Designing a nanobody against a pyridoxamine 5'-phosphate oxidase domain protein

Our target is the pyridoxamine 5'-phosphate oxidase N-terminal domain-containing protein from Eubacteriales.

Target sequence: MKVLDEKVIDLLTKEPLWWLGTYSNEPNVVPVGFKEVAEDGTLIVGDVFLNHTLKNINENGKIVVTAGGSNGMVAYQIKGTAVHVTEGPYVEKYKKVAETMFKGQVSAKGALIITPEKVIVASPGPKNNMEM

Starting nanobody, numbered sequentially rather than by an antibody scheme: QVKLQQSGGGLVQPGGSLRLSCAASESDYIPYLMGWYRQAPGNQRELVATINMFGTKRYADSVKGRFTISRDNAKNTVYLQMNNLEPGDTAVYYCNLYVRLTFTNWGEYWGQGTQVTVSS

Structure prediction before any mutation:
Amino acid sequence: MKVLDEKVIDLLTKEPLWWLGTYSNEPNVVPVGFKEVAEDGTLIVGDVFLNHTLKNINENGKIVVTAGGSNGMVAYQIKGTAVHVTEGPYVEKYKKVAETMFKGQVSAKGALIITPEKVIVASPGPKNNMEM
Amino acid sequence: QVKLQQSGGGLVQPGGSLRLSCAASESDYIPYLMGWYRQAPGNQRELVATINMFGTKRYADSVKGRFTISRDNAKNTVYLQMNNLEPGDTAVYYCNLYVRLTFTNWGEYWGQGTQVTVSS
């Protein structure tokens, strides 16, 4: 089932940052720049500095990814479930890029594998809050 | 700041191949996204392929299996290998890159364009 259409994928790919919302006892929101849309439509986030996000995901698996607004007024909320992994090809790939970008001072500790479940328009206008 | 210089292109028969190159000058930043777009006369510019900083590639459906995007970060260069070219691939091809400059600031840069003509 295709949850993400091409215009959503295009926006997610071009945006410099995604914002990850999670919760347990309270909400938590963090920006991430180590991110991509995989070919099968899963969202991948490199774990360099995540802390409370990981705790929340470990408790309930729920996440929202928000992106948009850096190049126009279009934005989306992508709601889904996340799993944190500490090994595998995404982790190795993100370690290499993080080590290059931070000149060896920090690396990726893992990755989030996010399965999108619904997309909501988060833009001004009549389509705001519409599920796609 | 960042200037993109394209090379490659030209005239080729259907079924032929071409390789496009696009080099970025004077950039200390690794682009988080590089790509190729094309525009035929009377049409809007359309995505052909992208490659992110992790090497993950996306392709337009019309070119999947025929085109391959790649990047060489040491040379700040993105390539498009185009195989089994069809007349519908005739267009001006533009390279494009996105660079994060700061946490909240980024830049989008375009090459000058390279004509590709597929003609029997």

All structures and binding effects here are computed estimates, which only experiments could confirm.

1. We begin with R58V in the binder's CDR2, where the arginine forms a salt bridge with target E6 and rests against target I9. The swap is predicted to be very harmful, and no reliable binding pose emerges. Valine is short and uncharged, so it probably cannot replace arginine's reach or its polar contacts. The starting design remains the running best.

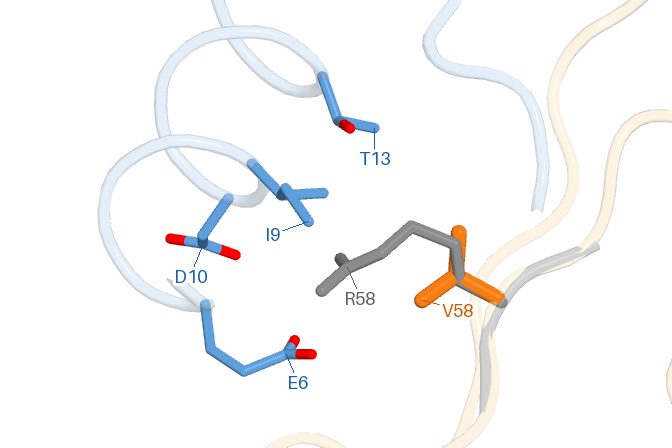
R58V is overlaid on the earlier pose near target E6, I9, D10 and T13, with the old side chain gray, the new one orange and target residues blue. Throughout, dashed lines are the polar contacts of just the one model drawn; only those that persist from model to model count as bonds in the text.

2. Next is Y98R in CDR3, replacing a tyrosine that lies against target K14. This is predicted to stabilize the complex, and we carry it forward. The arginine still touches K14, while binder framework residue Y37 loses its hydrogen bond to that lysine. These contacts do not explain the gain, especially with a positive charge placed beside another.

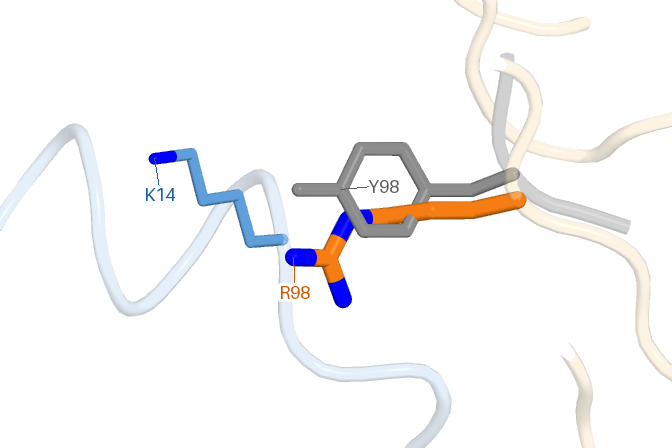
Y98R is shown beside target K14.

3. In CDR1, Y32F removes the hydroxyl from a tyrosine that hydrogen-bonds to the backbone of target K14 and leans on target E15 and P16. The predicted effect is harmful, so we keep tyrosine. Phenylalanine preserves both packing contacts but loses the hydrogen bond, which suggests that the hydroxyl itself contributes.

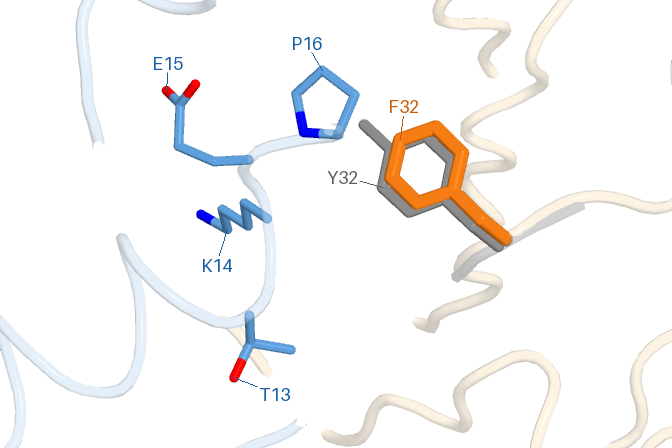
Y32F appears with target T13, K14, E15 and P16.

4. Y32P/R58L changes that same tyrosine together with the arginine contacting target E6 and I9. The pair is predicted to destabilize the complex severely, and we discard it. The nanobody cannot be placed with confidence. Both polar side chains are gone, and proline may distort CDR1, but we cannot divide the blame.

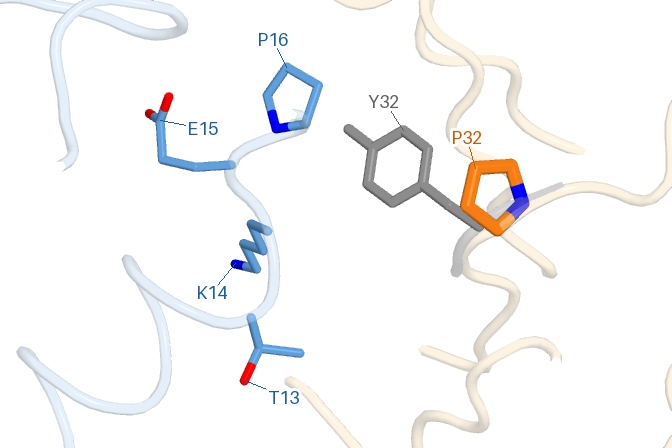
Y32P is overlaid on the earlier pose beside target T13, K14, E15 and P16.

5. Now consider Y32N/R98L. Both old residues meet target K14, the tyrosine through a backbone hydrogen bond and the arginine through packing. This variant is predicted to be strongly harmful, leaving the running best unchanged. There is no dependable pose to inspect, though losing the ring and the long polar side chain plausibly loosens the hold around K14.

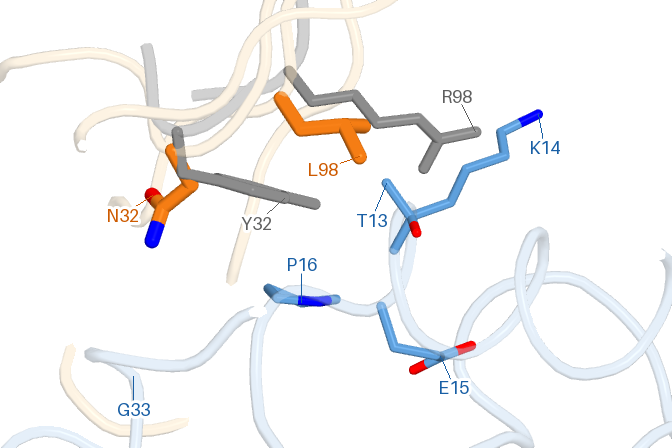
Y32N/R98L is drawn with target T13, K14, E15, P16 and G33.

6. Y32R/F54Y alters two aromatic residues. Binder Y32 lies along target K14 to P16, while F54 in CDR2 nestles among target F34, E36, K93, Y94 and V97. A large destabilization is predicted, and neither swap is kept. No clear binding arrangement results. Arginine may be a poor substitute for the ring, or the added hydroxyl may fit badly in a partly hydrophobic pocket.

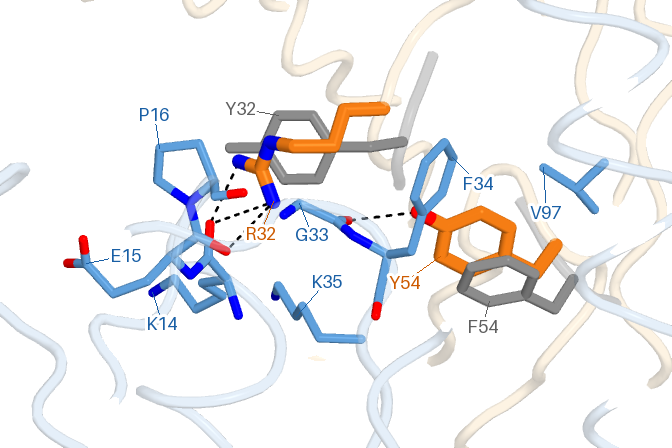
Y32R/F54Y is shown among target K14, E15, P16, G33, F34, K35 and V97.

7. Take P31T/R100W. In the running best, P31 in CDR1 has no stable target contact, and R100 in CDR3 only grazes target P16, L17 and G33. Together the swaps are predicted to be helpful, and both go forward. The tryptophan hydrogen-bonds to the backbone of target P16 and packs against P16, G33 and F102. Binder T31 brushes target M101, and its neighbor I30 now settles against target M101 and F102. Better coverage of this hydrophobic surface is a likely reason, although neither swap is tested alone.

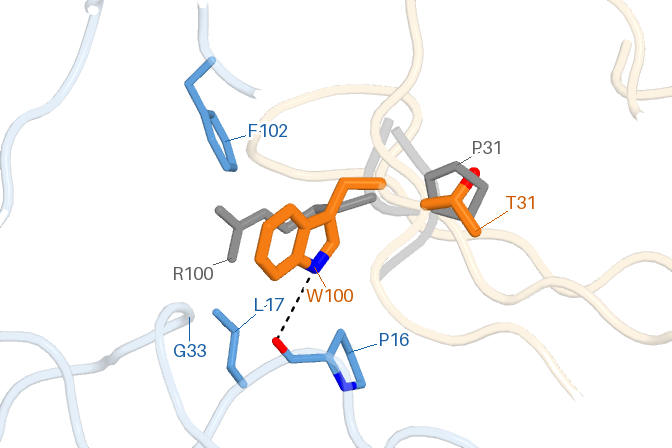
P31T/R100W appears with target P16, L17, G33 and F102.

8. Back in CDR2, F54L/R58N replaces the ring sitting among target F34, Y94 and their neighbors, and the arginine paired with target E6. The combination is predicted to be highly harmful, so we set it aside. Without a credible pose, we can only infer that leucine fills the pocket less well, that asparagine reaches too little of the target, or both.

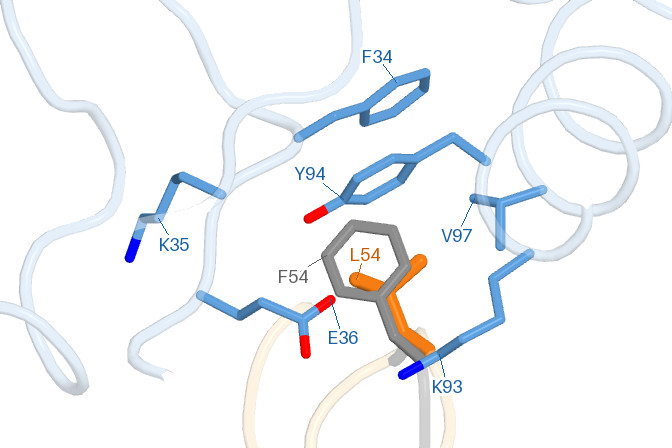
F54L is surrounded by target F34, K35, E36, K93, Y94 and V97.

9. With I30L/T56I, we change the isoleucine touching target M101 and F102, and a CDR2 threonine that hydrogen-bonds to target E36. The swaps are predicted to destabilize the complex greatly, and the running best stands. The binder's position becomes uncertain. Isoleucine at 56 has no hydroxyl to offer the glutamate, a plausible cost, but the altered branching at 30 could also matter.

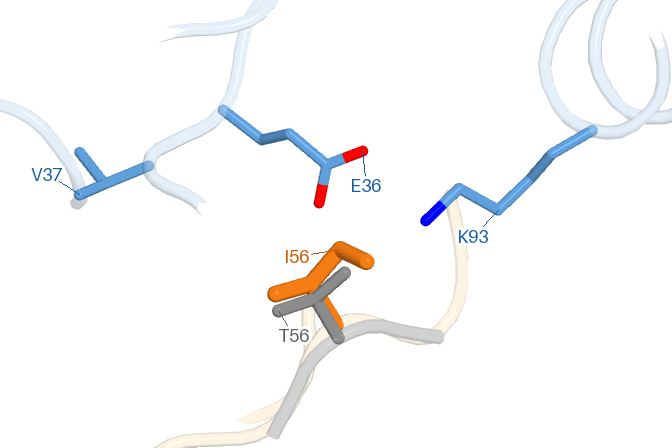
T56I is overlaid on the earlier pose near target E36, V37 and K93.

10. F54L/T56N changes two neighbors of target E36: the phenylalanine in the adjoining pocket and the hydrogen-bonding threonine. The prediction is that this is very harmful, and we retain both original residues. No convincing pose is found. Asparagine can form hydrogen bonds, but its geometry may be unsuitable, or losing the ring may be damaging enough by itself.

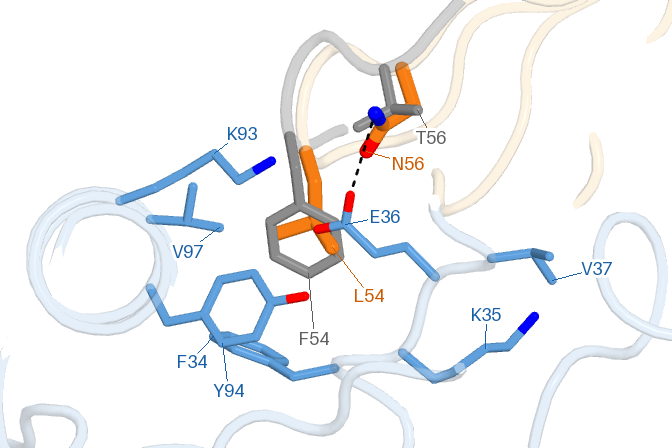
F54L/T56N is drawn with target F34, K35, E36, V37, K93, Y94 and V97.

11. Next comes T31P/R98K. Binder T31 lightly touches target M101, while R98 by now both packs against target K14 and hydrogen-bonds to its backbone, despite their like charges. This variant is predicted to be harmful and is dropped. The restored proline rests on M101, and the new lysine still touches K14 but lacks the hydrogen bond. Arginine's branched tip may reach that backbone better, though the proline could share responsibility.

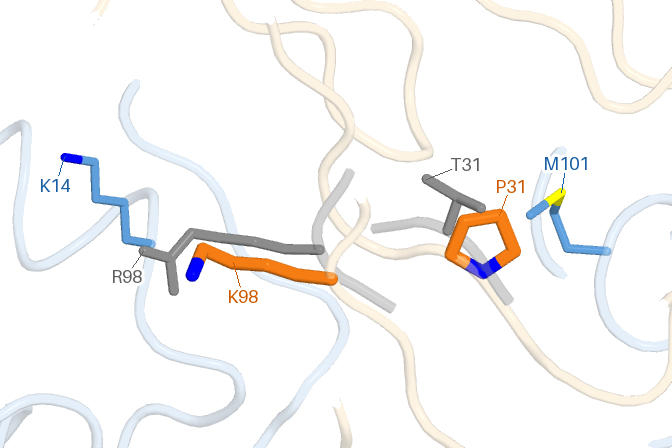
T31P/R98K is shown with target K14 and M101.

12. I30P/Y32R stays within CDR1, replacing the isoleucine against target M101 and F102 and the tyrosine along target K14 to P16. These swaps are predicted to destabilize the complex sharply, so neither is adopted. The pose is too uncertain to read. Two packing contacts are at risk, and proline may also reshape the loop that presents them.

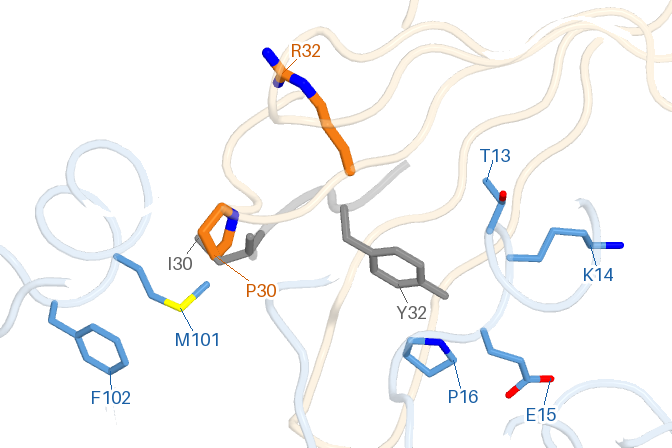
I30P/Y32R appears beside target T13, K14, E15, P16, M101 and F102.

13. R58F/R98K exchanges two binder arginines, the first contacting target E6 and I9, the second bonded to the backbone of target K14. The pair is predicted to be severely harmful, and both arginines stay. We get no trustworthy pose. Phenylalanine could offer packing at 58 but no salt bridge or side-chain hydrogen bond, and lysine at 98 may add to the loss.

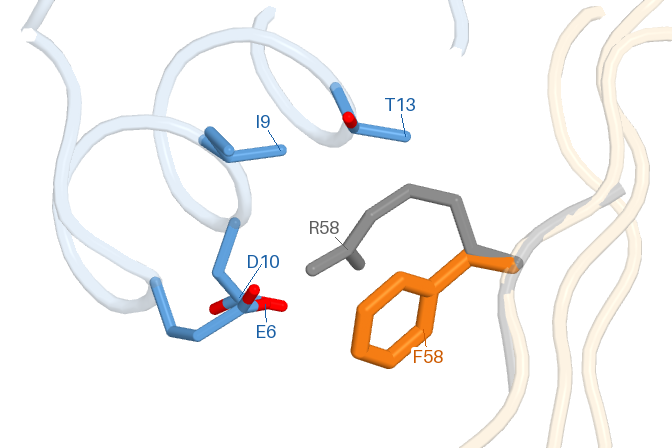
R58F is overlaid on the earlier pose beside target E6, I9, D10 and T13.

14. In CDR3, L101F/W106H replaces a leucine with no persistent target contact and a tryptophan resting on target P16. This variant is predicted to stabilize the complex and becomes the running best. Binder H106 touches target P16 and L17, while binder F101 still makes no lasting contact. Elsewhere, binder M53 gains packing against target F102, and binder F103 against target P31, although binder W100 stops packing against P16. The smaller histidine may let the loops settle differently, but an indirect effect of the phenylalanine is also possible.

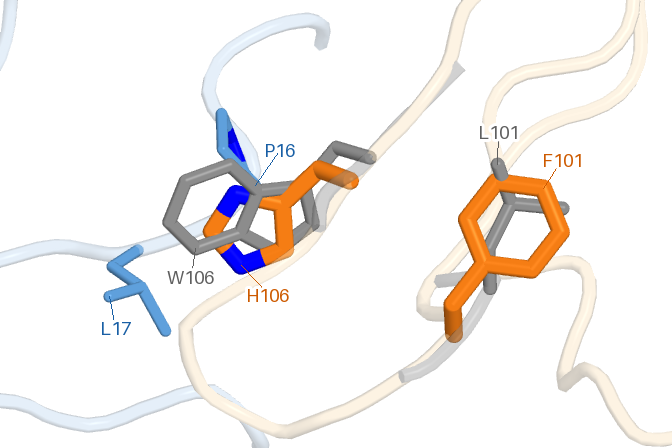
L101F/W106H is drawn with target P16 and L17.

15. T31G/T56E changes two binder threonines. T31 skims target M101, and T56 at this stage hydrogen-bonds to target E36 and K93. The swaps are predicted to be very harmful and are not kept. Glycine still grazes M101, but the glutamate loses both hydrogen bonds and puts a negative charge near E36. Binder N52 also loses its hydrogen bond to E36, and binder M53 its contact with target F102. Charge repulsion is a likely cause, though glycine may also loosen CDR1.

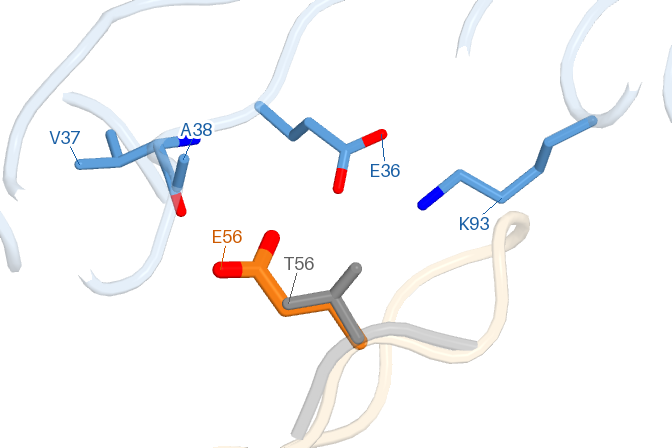
T56E is shown near target E36, V37, A38 and K93.

The best design overall is therefore variant 14, carrying P31T/Y98R/R100W/L101F/W106H. It is predicted to form a far more stable complex than the starting nanobody, with a confidently modelled interface.

Final sequence: QVKLQQSGGGLVQPGGSLRLSCAASESDYITYLMGWYRQAPGNQRELVATINMFGTKRYADSVKGRFTISRDNAKNTVYLQMNNLEPGDTAVYYCNLRVWFTFTNHGEYWGQGTQVTVSS

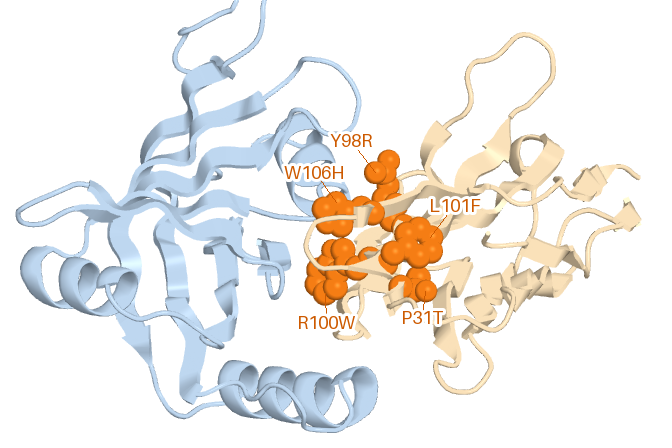
The whole final complex is shown with the target pale blue, the binder pale orange and side chains that differ from the start as orange spheres.

So what does this target want from a binder? Along target K14 to L17, the predictions favor side chains that both pack and hydrogen-bond to the backbone: binder Y32, R98 and W100. The tyrosine hydroxyl and the arginine each have support from a single swap. Binder L33, F103 and H106 add packing around them.

On the target's hydrophobic surface, the predictions favor nonpolar partners. Binder I30 and M53 cover target M101 and F102, binder W100 also reaches F102, and the ring of binder F54 sits among target F34, Y94 and V97.

Beside target E36, they favor small, neutral hydrogen-bonding residues, binder N52 and T56. At binder position 58, arginine is preferred over every alternative tried. In the final model it touches target I9 and V37 and bonds to the backbone of V37 and A38 instead of pairing with E6, so its reach and hydrogen bonding may matter more than one particular salt bridge.

The predictions argue against removing the hydroxyl of binder Y32 or trading R58 for a short or nonpolar residue. They also discourage replacing F54, putting proline at 30, or placing a hydrophobic or acidic residue at 56, although those warnings rest on paired swaps.